# Editing a nanobody against an NADPH-dependent FMN reductase-like protein

The target, an NADPH-dependent FMN reductase-like domain-containing protein from Actinomycetes: MRMLVIIGSPRPHSSTGRLAAACADAVGSTGGEVRSIELARVPRSDLSRLALPERVDAVDAIVLASPVHHSGYSGLLKTALDELPRTGFAGKAVGLVAHGSGPRTGNVVCDQLRTVARSLGGWVVPTQIAACPEDFVVVREGRGSRPAGGTATMPDAALADRIDRFAAELHRCTAMLGLTVGTGAEAGPV

The starting nanobody, numbered sequentially along its chain: QVQLQESGGGLVQAGGSLRLSCAASGRTDSINAMGWFRQAPGKEREFVAAVYWSSRTSYNADSVKGRFTISRDNAKNTVSLQMNSLKPEDTAVYYCAANESVRGGLAEFDYWGQGTQVTVSS

Predicted complex (target, then binder):
């Protein structure tokens, strides 16, 4: 499976980006090839030069990752997705990721992105990743120590289990779509 | 109560690969997560990667994302760190570590191996 992660945070090194990277690592650990686009690294006036339709065409699966902005997904992500044609996600598995300050708002954002992804013809997997700061733990070297070079974090066990299901669903959906596309006209010799 | 032993360190040229391994013994049924830390000369020890004992998902520090992969074999009580596209700045002593529980949002790694040297020449 070839996968593209689109990170819609307007800031580099964001909590949204870290959550998206954890999801990308889960897909990679099960045999996926993952590439990421941080929209924060593209000047807003230059989003059309990103050639997003070509990048989407080159992959089997898409992950949309957004912060929670006013109970919605980011305007930056919306602007980038508006570069896609009506069938921009046709034949592709889609996963949805959102990071907010509280547990309930990320699901609202994922639900909005689900509508957008389906309108682009995408096959959105049932598990979505909506997380907040309380879903992460701080890594320490031992009692009374401090993390070197700053505060390292990782998902808590419940979020990790959910990310595992998300990754497995993306792999399964991509495999099913590959069979449908590859065998739709006539059965092969087997 | 948990003893950890690293292996697989050595000298490698930039762009090369190494695979580290860590064997856990003793009370291994108490392990919640295992991970790798590293310490470069003159620097503080830093987190590299971790995996939960019950999960297939790994978590990597930003500095090694896309290049390092941690994996586990619970039947052998081992974790491995596959290091690809190595750079001179990856030169460090690499430590295997184990966490037994999360308390108050903290994953404290209380059990440590002796460390294994990784040297990446330019």
């Amino acid at each position: 499976m070839r996968m593209l992660v689109i990170i819609g945070s307007p800031r580099p090194h964001s909590s949204t980006g870290r959550l998206a990277a954890a999801c990308a690592d889960a897909v990679g650990s099960t045999g996926g090839e993952v590439r990421s686009i941080e929209l924060a690294r593209v000047p807003r006036s230059d989003l059309s030069r990103l050639a997003l339709p070509e990048r989407v065409d080159a992959v089997d699966a898409i992950v949309l990752a957004s912060p929670v902005h006013h109970s919605g997904y980011s305007g930056l992500l919306k602007t980038a997705l508006d570069e896609l044609p009506r069938t921009g996600f046709a034949g592709k598995a889609v996963g949805l990721v959102a990071h907010g300050s509280g547990p309930r708002t990320g699901n609202v954002v994922c639900d909005q992105l689900r509508t957008v992804a389906r309108s682009l013809g995408g096959w959105v997997v049932p598990t979505q990743i909506a997380a907040c700061p309380e879903d992460f733990v701080v890594v320490r070297e031992g009692r009374g120590s401090r993390p070197a070079g700053g505060t390292a974090t990782m998902p808590d066990a419940a979020l990790a289990d959910r990310i595992d299901r998300f990754a497995a669903e993306l792999h399964r959906c991509t495999a099913m779509l590959g069979l449908t596309v590859g065998t739709g006209a006539e059965a092969g010799p087997v | 109560q948990v003893q950890l032993q690293e292996s697989g360190g050595g000298l490698v040229q930039a762009g090369g690969s190494l695979r580290l391994s860590c064997a856990a013994s003793g009370r291994t049924d108490s392990i919640n997560a295992m991970g790798w830390f590293r310490q470069a000369p003159g620097k503080e020890r830093e987190f590299v990667a971790a995996v939960y004992w019950s999960s297939r998902t790994s978590y990597n520090a930003d500095s090694v994302k896309g290049r390092f992969t941690i994996s586990r074999d619970n039947a052998k009580n081992t974790v491995s760190l596959q290091m690809n596209s190595l750079k001179p700045e990856d030169t460090a002593v690499y430590y295997c570590a184990a966490n037994e529980s999360v308390r108050g949002g903290l994953a404290e790694f209380d059990y440590w191996g002796q460390g294994t040297q990784v040297t990446v020449s330019s």

The site had two main parts. The binder's CDR3 paired with the target strand from Val137 to Arg140 and reached the loop through Arg143, while CDR2 lay against target Met154, Pro155 and the helix carrying Ala160 and Asp164.

All structures and binding effects here were computed, and none was tested at the bench. Each mutant was compared with the parent sequence, the best design up to that point.

## Thr58, Tyr109 and Ser110

We begin with threonine in place of Ser58, tyrosine in place of Phe109 and serine in place of Asp110. Phe109 had rested on target Val139 and bonded to the Arg140 backbone; the other two made only glancing contact. This mutant merits a look because predicted binding fell sharply. No reliable complex emerged, so the cause stayed open.

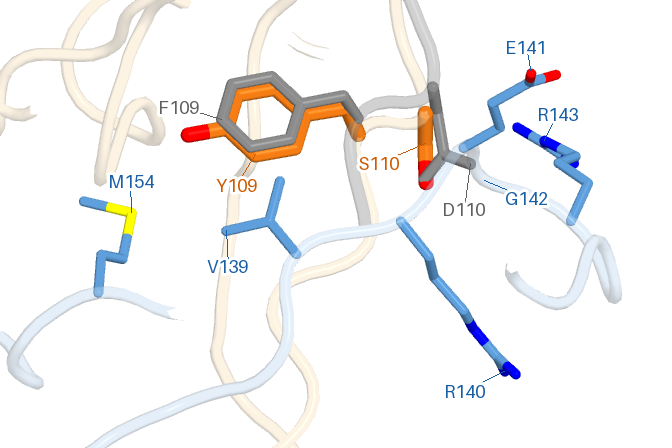
Tyr109 and Ser110 near target Val139 to Arg143, with old side chains gray, new ones orange and target residues blue. These views use one predicted model apiece and draw its polar contacts as dashes; the discussion ignores those that don't recur across predictions.

## Arg52, Leu105, Met106 and Ile109

Next came arginine in place of Tyr52, leucine in place of Gly105, methionine in place of Leu106 and isoleucine in place of Phe109. Tyr52 had covered target Met154 through Ala157 and Ala160, while the others lined the target strand. Following these edits, the modeled complex was far less stable. Its arrangement was uncertain, perhaps because both halves of the interface were disturbed.

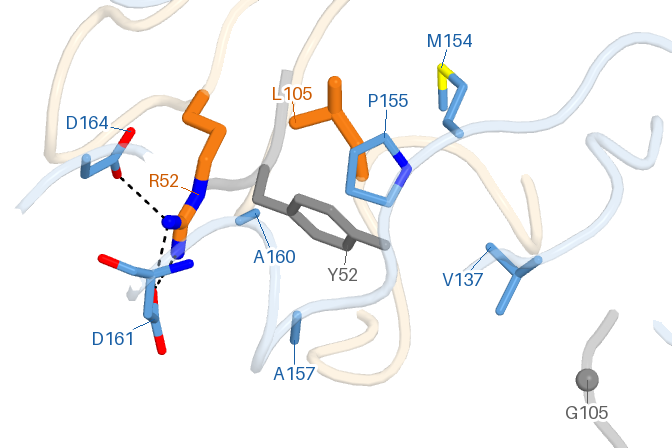
Arg52 and Leu105 with target Val137, Met154 and Asp161.

## Asn52, His56, Asp108 and Asn109

This mutant had asparagine in place of both Tyr52 and Phe109, histidine in place of Arg56 and aspartate in place of Glu108. Beyond the aromatic contacts, Arg56's backbone had bonded to target Asp164, and Glu108 had paired with target Arg143. The mutant was expected to fall far short of the parent sequence. It found no convincing placement; small amides probably replaced the rings poorly.

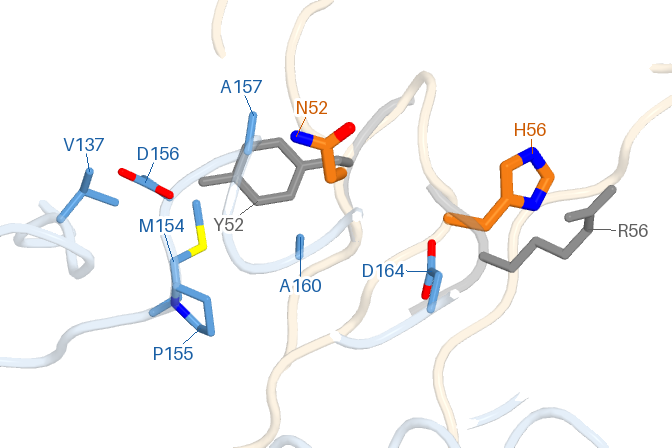
Asn52 and His56, laid onto the parent's pose, near target Met154 and Asp164.

## Phe52, His57, Asp59 and Trp102

Here we had phenylalanine in place of Tyr52, histidine in place of Thr57, aspartate in place of Tyr59 and tryptophan in place of Val102. Both tyrosines had touched target Met154 and Pro155, Thr57 had bonded to target Asp164, and Val102 had met target Val137. Predicted binding was greatly impaired. No dependable structure resulted, though losing Tyr52's hydroxyl and putting charge against a nonpolar patch were plausible costs.

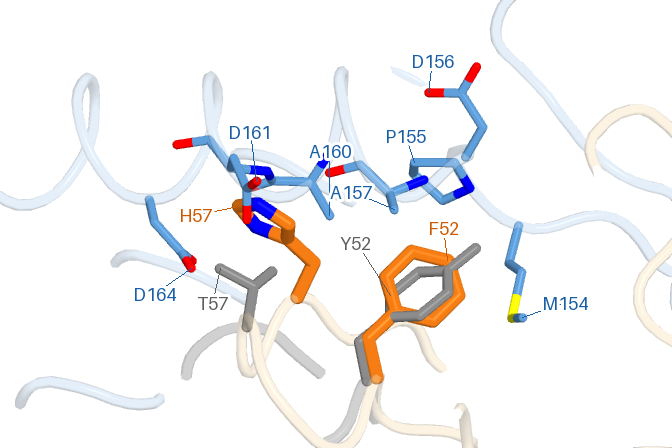
Phe52 and His57, laid onto the parent's pose, near target Pro155 and Asp164.

## Arg52, Phe59 and Thr105

Now take arginine in place of Tyr52, phenylalanine in place of Tyr59 and threonine in place of Gly105, whose backbone had bonded to target Val138. The tyrosines had shared the target's Met154 patch. The modeled complex became less stable. Phe59 kept its contacts and Arg52 gained a salt bridge to target Asp161, but most of Tyr52's footprint and the Val138 bond vanished. The new charge pair apparently could not compensate.

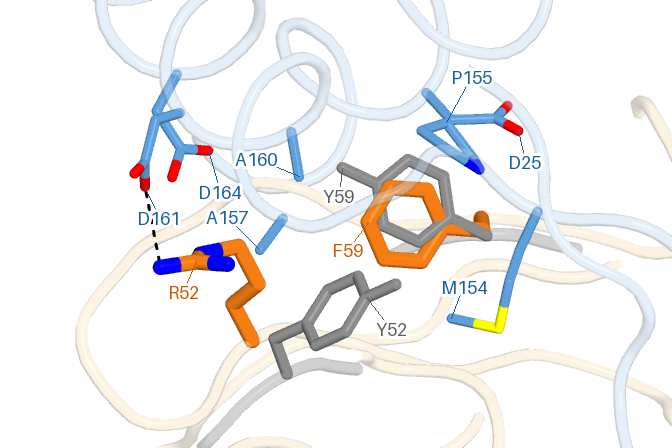
Arg52 and Phe59 with target Met154, Pro155 and Asp161.

## Ser57, Pro102, Phe106 and Leu109

These edits put serine in place of Thr57, proline in place of Val102, phenylalanine in place of Leu106 and leucine in place of Phe109. Thr57 had held target Asp164, and the rest had flanked the target strand. The mutant was expected to trail the parent sequence badly. No trustworthy pose formed, possibly because CDR3 was reshaped.

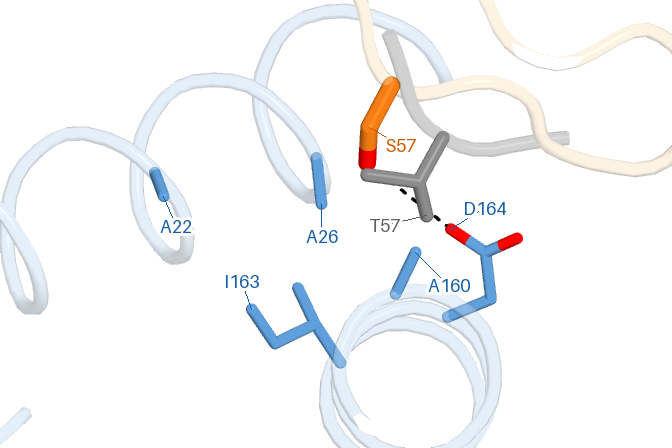
Ser57 near target Ala160 and Asp164.

## Ser57, Lys103 and Leu107

Serine in place of Thr57 returned, with lysine in place of Arg103 and leucine in place of Ala107. Thr57 had bonded to target Asp164, Arg103 had sat near the like-charged target Arg143, and Ala107's backbone had paired with target Val138 and Arg140. These edits improved predicted binding, and the mutant became the parent sequence.

Leu107 kept the backbone bonds and reached target Val137, Val139 and Met154. Ser57 still held Asp164, and Lys103 stayed clear of the target. Added nonpolar contact and reduced repulsion may both have helped.

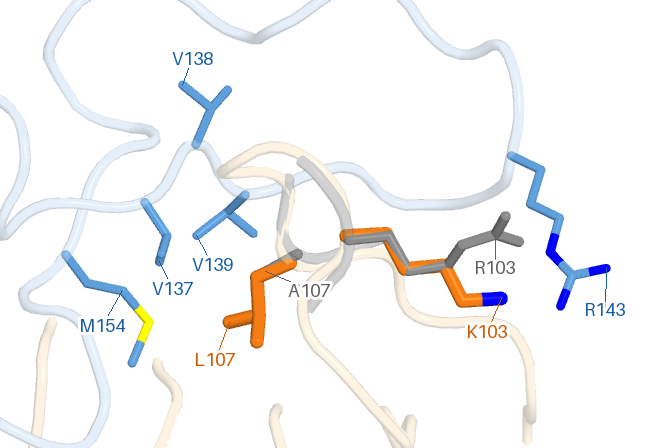
Leu107 and Lys103 with target Val137, Val139, Arg143 and Met154.

## Tyr32, Gly101 and Thr106

Then came tyrosine in place of Asn32, glycine in place of Ser101 and threonine in place of Leu106. Only Leu106 had made steady contact, with target Val138 and Arg140. The modeled complex was less stable. Thr106 retained only Arg140, and Tyr32 brushed target Ala157. Lost contact or a looser loop might have contributed.

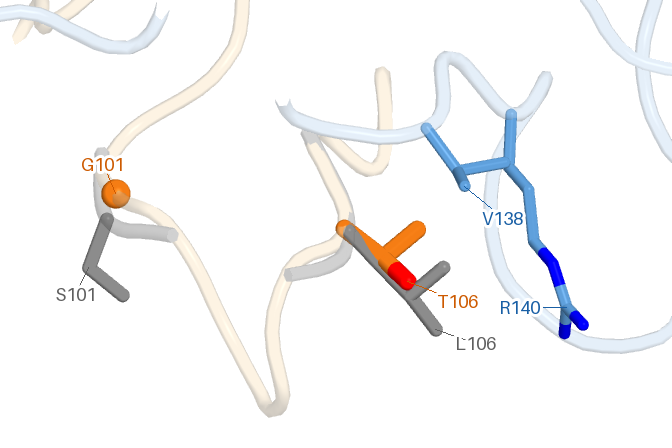
Thr106 and Gly101 with target Val138 and Arg140.

## Val31, Thr58 and Gly107

Consider valine in place of Ile31, threonine in place of Ser58 and glycine in place of Leu107. Ile31 had no steady partner and Ser58 only grazed the target, whereas Leu107 had lain against target Val137, Val139 and Met154. The mutant was expected to bind far more weakly than the parent sequence. Gly107 lost those contacts, and both it and Gly105 released the target's Val138 backbone, suggesting that flexibility had loosened the strand pairing.

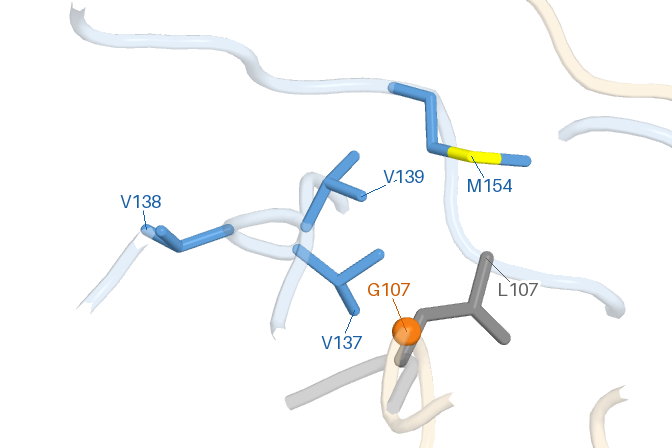
Gly107 with target Val137 to Val139 and Met154.

## Asp52, Thr105, Trp106 and Lys107

This set put aspartate in place of Tyr52, threonine in place of Gly105, tryptophan in place of Leu106 and lysine in place of Leu107. Tyr52 had covered the start of the target helix, and the others had gripped the strand. Predicted binding dropped steeply. The complex could not be placed reliably; new charges facing nonpolar surfaces were plausible culprits.

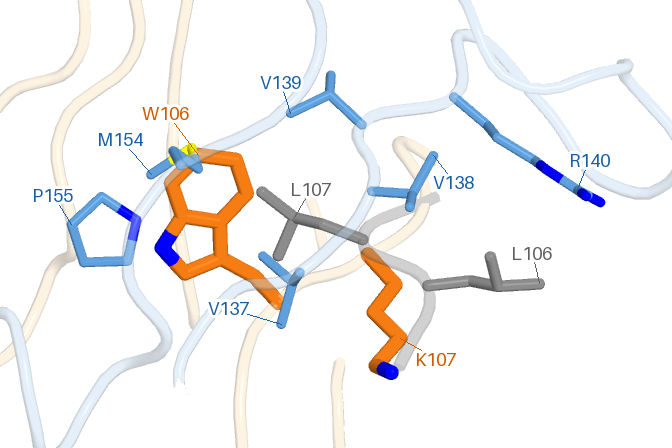
Lys107 and Trp106, laid onto the parent's pose, near target Val137 to Arg140.

## Asp54, Gly56, Ala99 and Thr106

Next we had aspartate in place of Ser54, glycine in place of Arg56, alanine in place of Asn99 and threonine in place of Leu106. Arg56's backbone had bonded to target Ser29 and Asp164, Leu106 had touched target Val138 and Arg140, and the others had no steady partners. The modeled complex was more stable, making this the parent sequence.

Among the new residues only Thr106 held a contact, with Arg140. Binder Ser57 gained target Ala160 and binder Lys65 settled against target Asp25, but several bonds to Asp164 disappeared. The contacts did not explain the gain, and Thr106 had now accompanied both outcomes.

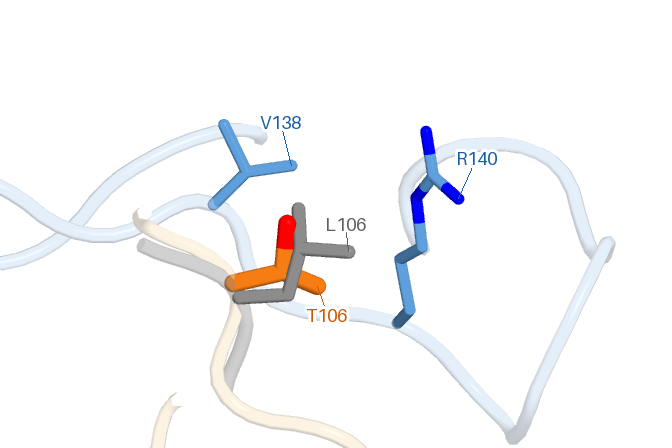
Thr106 with target Val138 and Arg140.

## Arg56, Arg103, Glu106 and Ala107

Here arginine stood in place of both Gly56 and Lys103, glutamate in place of Thr106 and alanine in place of Leu107. In this parent, Gly56 had no steady contact, Lys103 lay near target Arg143, Thr106 touched target Arg140, and Leu107 made only its backbone bonds. The mutant was expected to fall well below the parent sequence.

Glu106 formed a salt bridge with Arg140, Arg56 regained target Asp164, and Ala107 kept the backbone bonds. Binder Arg45 lost its salt bridge to target Glu141, but the contacts hardly accounted for so large a decline.

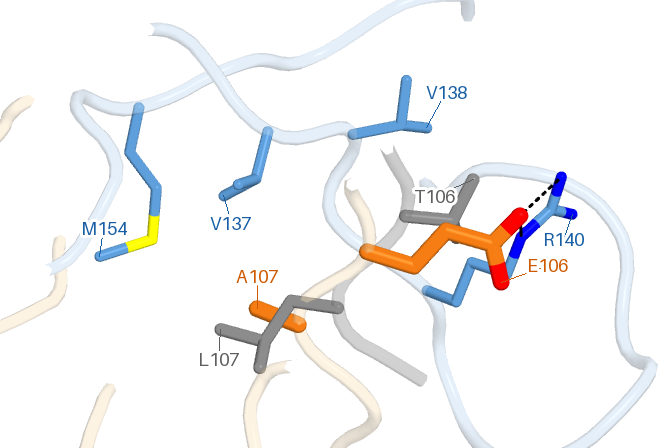
Ala107 and Glu106 with target Val137, Arg140 and Met154.

## Ser29, Tyr32 and Asp102

Now came serine in place of binder Asp29, tyrosine in place of Asn32 and aspartate in place of Val102. Only Val102 had a steady partner, target Val137. Predicted binding improved, and this mutant became the parent sequence.

Tyr32 and Asp102 merely skimmed the target. Elsewhere, binder Asn60 bonded to target Asp25, Asp110 met target Arg143, Trp112 bonded to the target's Glu141 backbone, and Lys103 no longer sat near Arg143. The benefit may have been indirect.

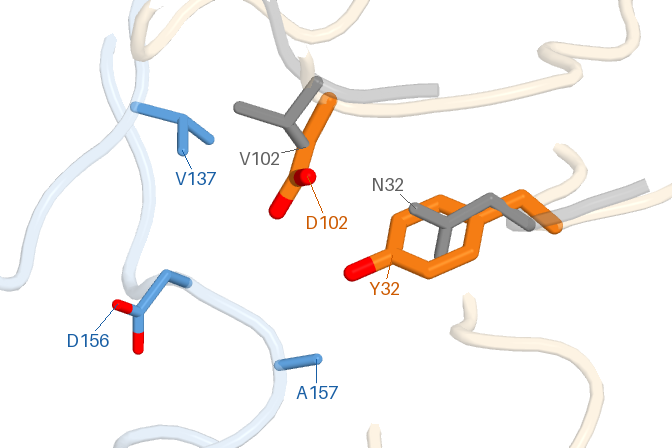
Asp102 and Tyr32 with target Val137, Asp156 and Ala157.

## Met53, Ala58, Gly101 and Val102

This mutant carried methionine in place of Trp53, alanine in place of Ser58, glycine in place of Ser101 and valine in place of Asp102. Only Asp102 had even grazed the target, at Val137 and Asp156. The modeled complex was about equally stable, so the parent sequence stayed. Val102 recovered Val137, perhaps offsetting the loss of binder Asn60's bond and Asp110's salt bridge.

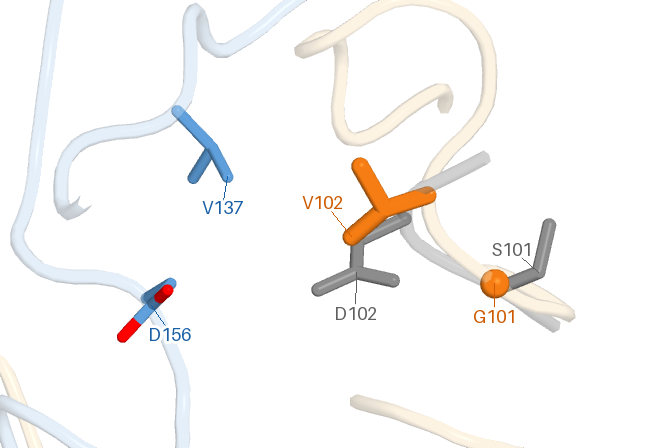
Val102 and Gly101 with target Val137 and Asp156.

## Phe59, Trp107 and Leu109

Then we had phenylalanine in place of Tyr59, tryptophan in place of Leu107 and leucine in place of Phe109. Tyr59 had touched target Met154 and Pro155, Leu107 had paired with the strand, and Phe109 had rested on target Val139. The mutant was expected to bind far less well than the parent sequence.

Each new residue touched more of the target, yet framework Phe37 and Arg45 lost their contact with target Glu141, and Phe47 with Val139. The altered CDR3 may have pushed the framework away.

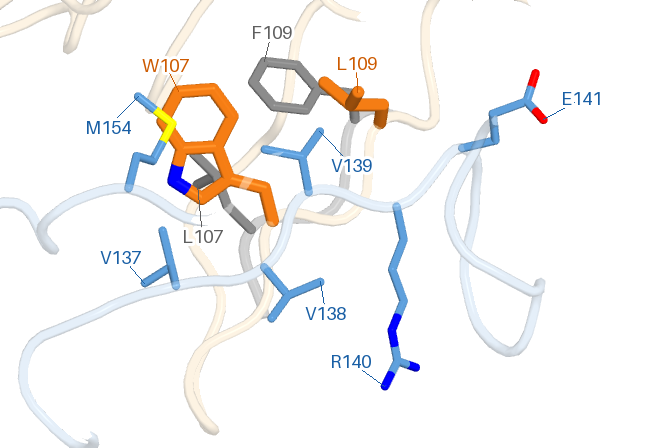
Trp107 and Leu109 with target Val137 to Glu141 and Met154.

## Ser52, Gln108 and Ser109

These edits placed serine in place of both Tyr52 and Phe109, and glutamine in place of Glu108. The rings had covered target Met154 and Val139 respectively, and Glu108 had lain along target Gly142 and Arg143. Predicted binding was severely impaired. No credible pose appeared, probably because serine left both nonpolar surfaces uncovered.

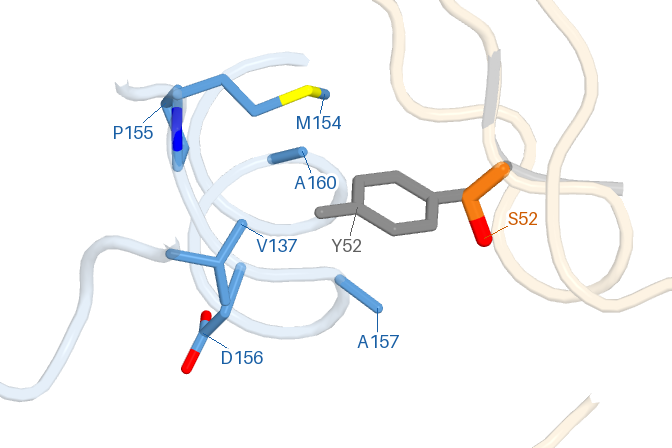
Ser52, laid onto the parent's pose, near target Met154 to Ala160.

## Gly100, Val102 and Gly110

Here glycine stood in place of both Glu100 and Asp110, with valine in place of Asp102. Glu100 had no steady partner, Asp102 had brushed target Val137, and Asp110 had formed a salt bridge with target Arg143. Modeled stability was about the same, and the parent sequence stayed. Val102 regained Val137 while Gly110 lost Arg143, suggesting that this salt bridge was expendable.

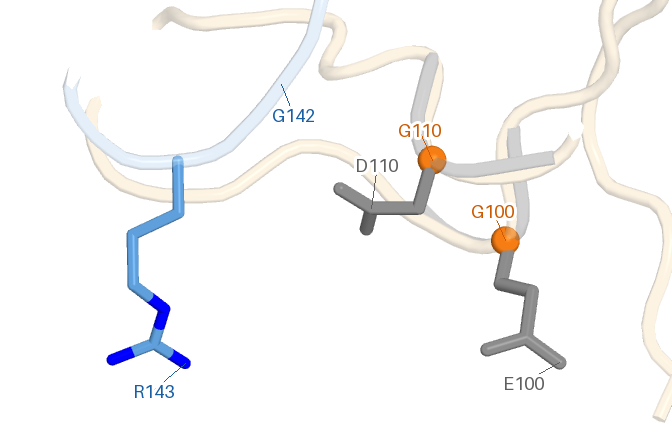
Gly110 and Gly100 with target Gly142 and Arg143.

## What the target wanted

The best design came from the Ser29, Tyr32 and Asp102 mutant: QVQLQESGGGLVQAGGSLRLSCAASGRTSSIYAMGWFRQAPGKEREFVAAVYWDSGSSYNADSVKGRFTISRDNAKNTVSLQMNSLKPEDTAVYYCAAAESDKGGTLEFDYWGQGTQVTVSS

It also inherited Asp54, Gly56, Ser57, Ala99, Lys103, Thr106 and Leu107. Its interface was modeled with confidence, and it was predicted to bind far better than the starting nanobody.

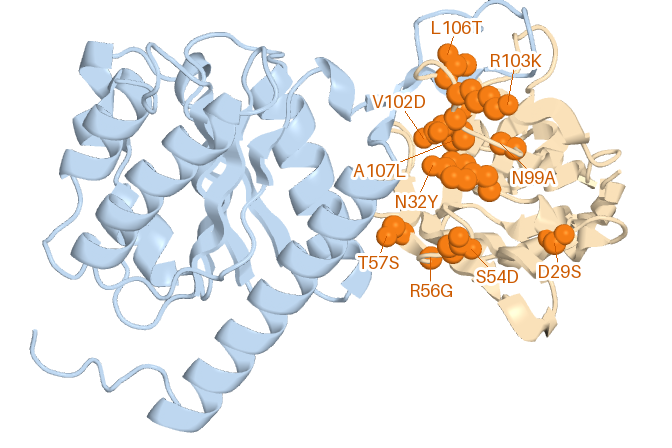
The final complex, with the target pale blue, the binder pale orange and side chains that differ from the start as orange spheres.

Because edits always came in groups, no single one earned the credit. Still, the predictions favored backbone pairing of binder residues 105, 107 and 109 with target Val138 and Arg140, using glycine at 105, leucine at 107 and phenylalanine at 109. Leucine's side-chain contacts did not persist in every model, but every mutant that replaced it fared much worse.

The predictions also favored tyrosine at binder 52 and an aromatic ring at 59 over target Met154 and Pro155, a small hydroxyl at 57 for target Asp164, and framework Phe37, Arg45 and Phe47 held close to target Val139 and Glu141. Binder positions 102 and 110 appeared more forgiving. The changes to avoid were replacing Tyr52 or Phe109, putting a side chain at 105, shrinking, enlarging or charging Leu107, and trading close nonpolar contact or backbone bonds for a new salt bridge.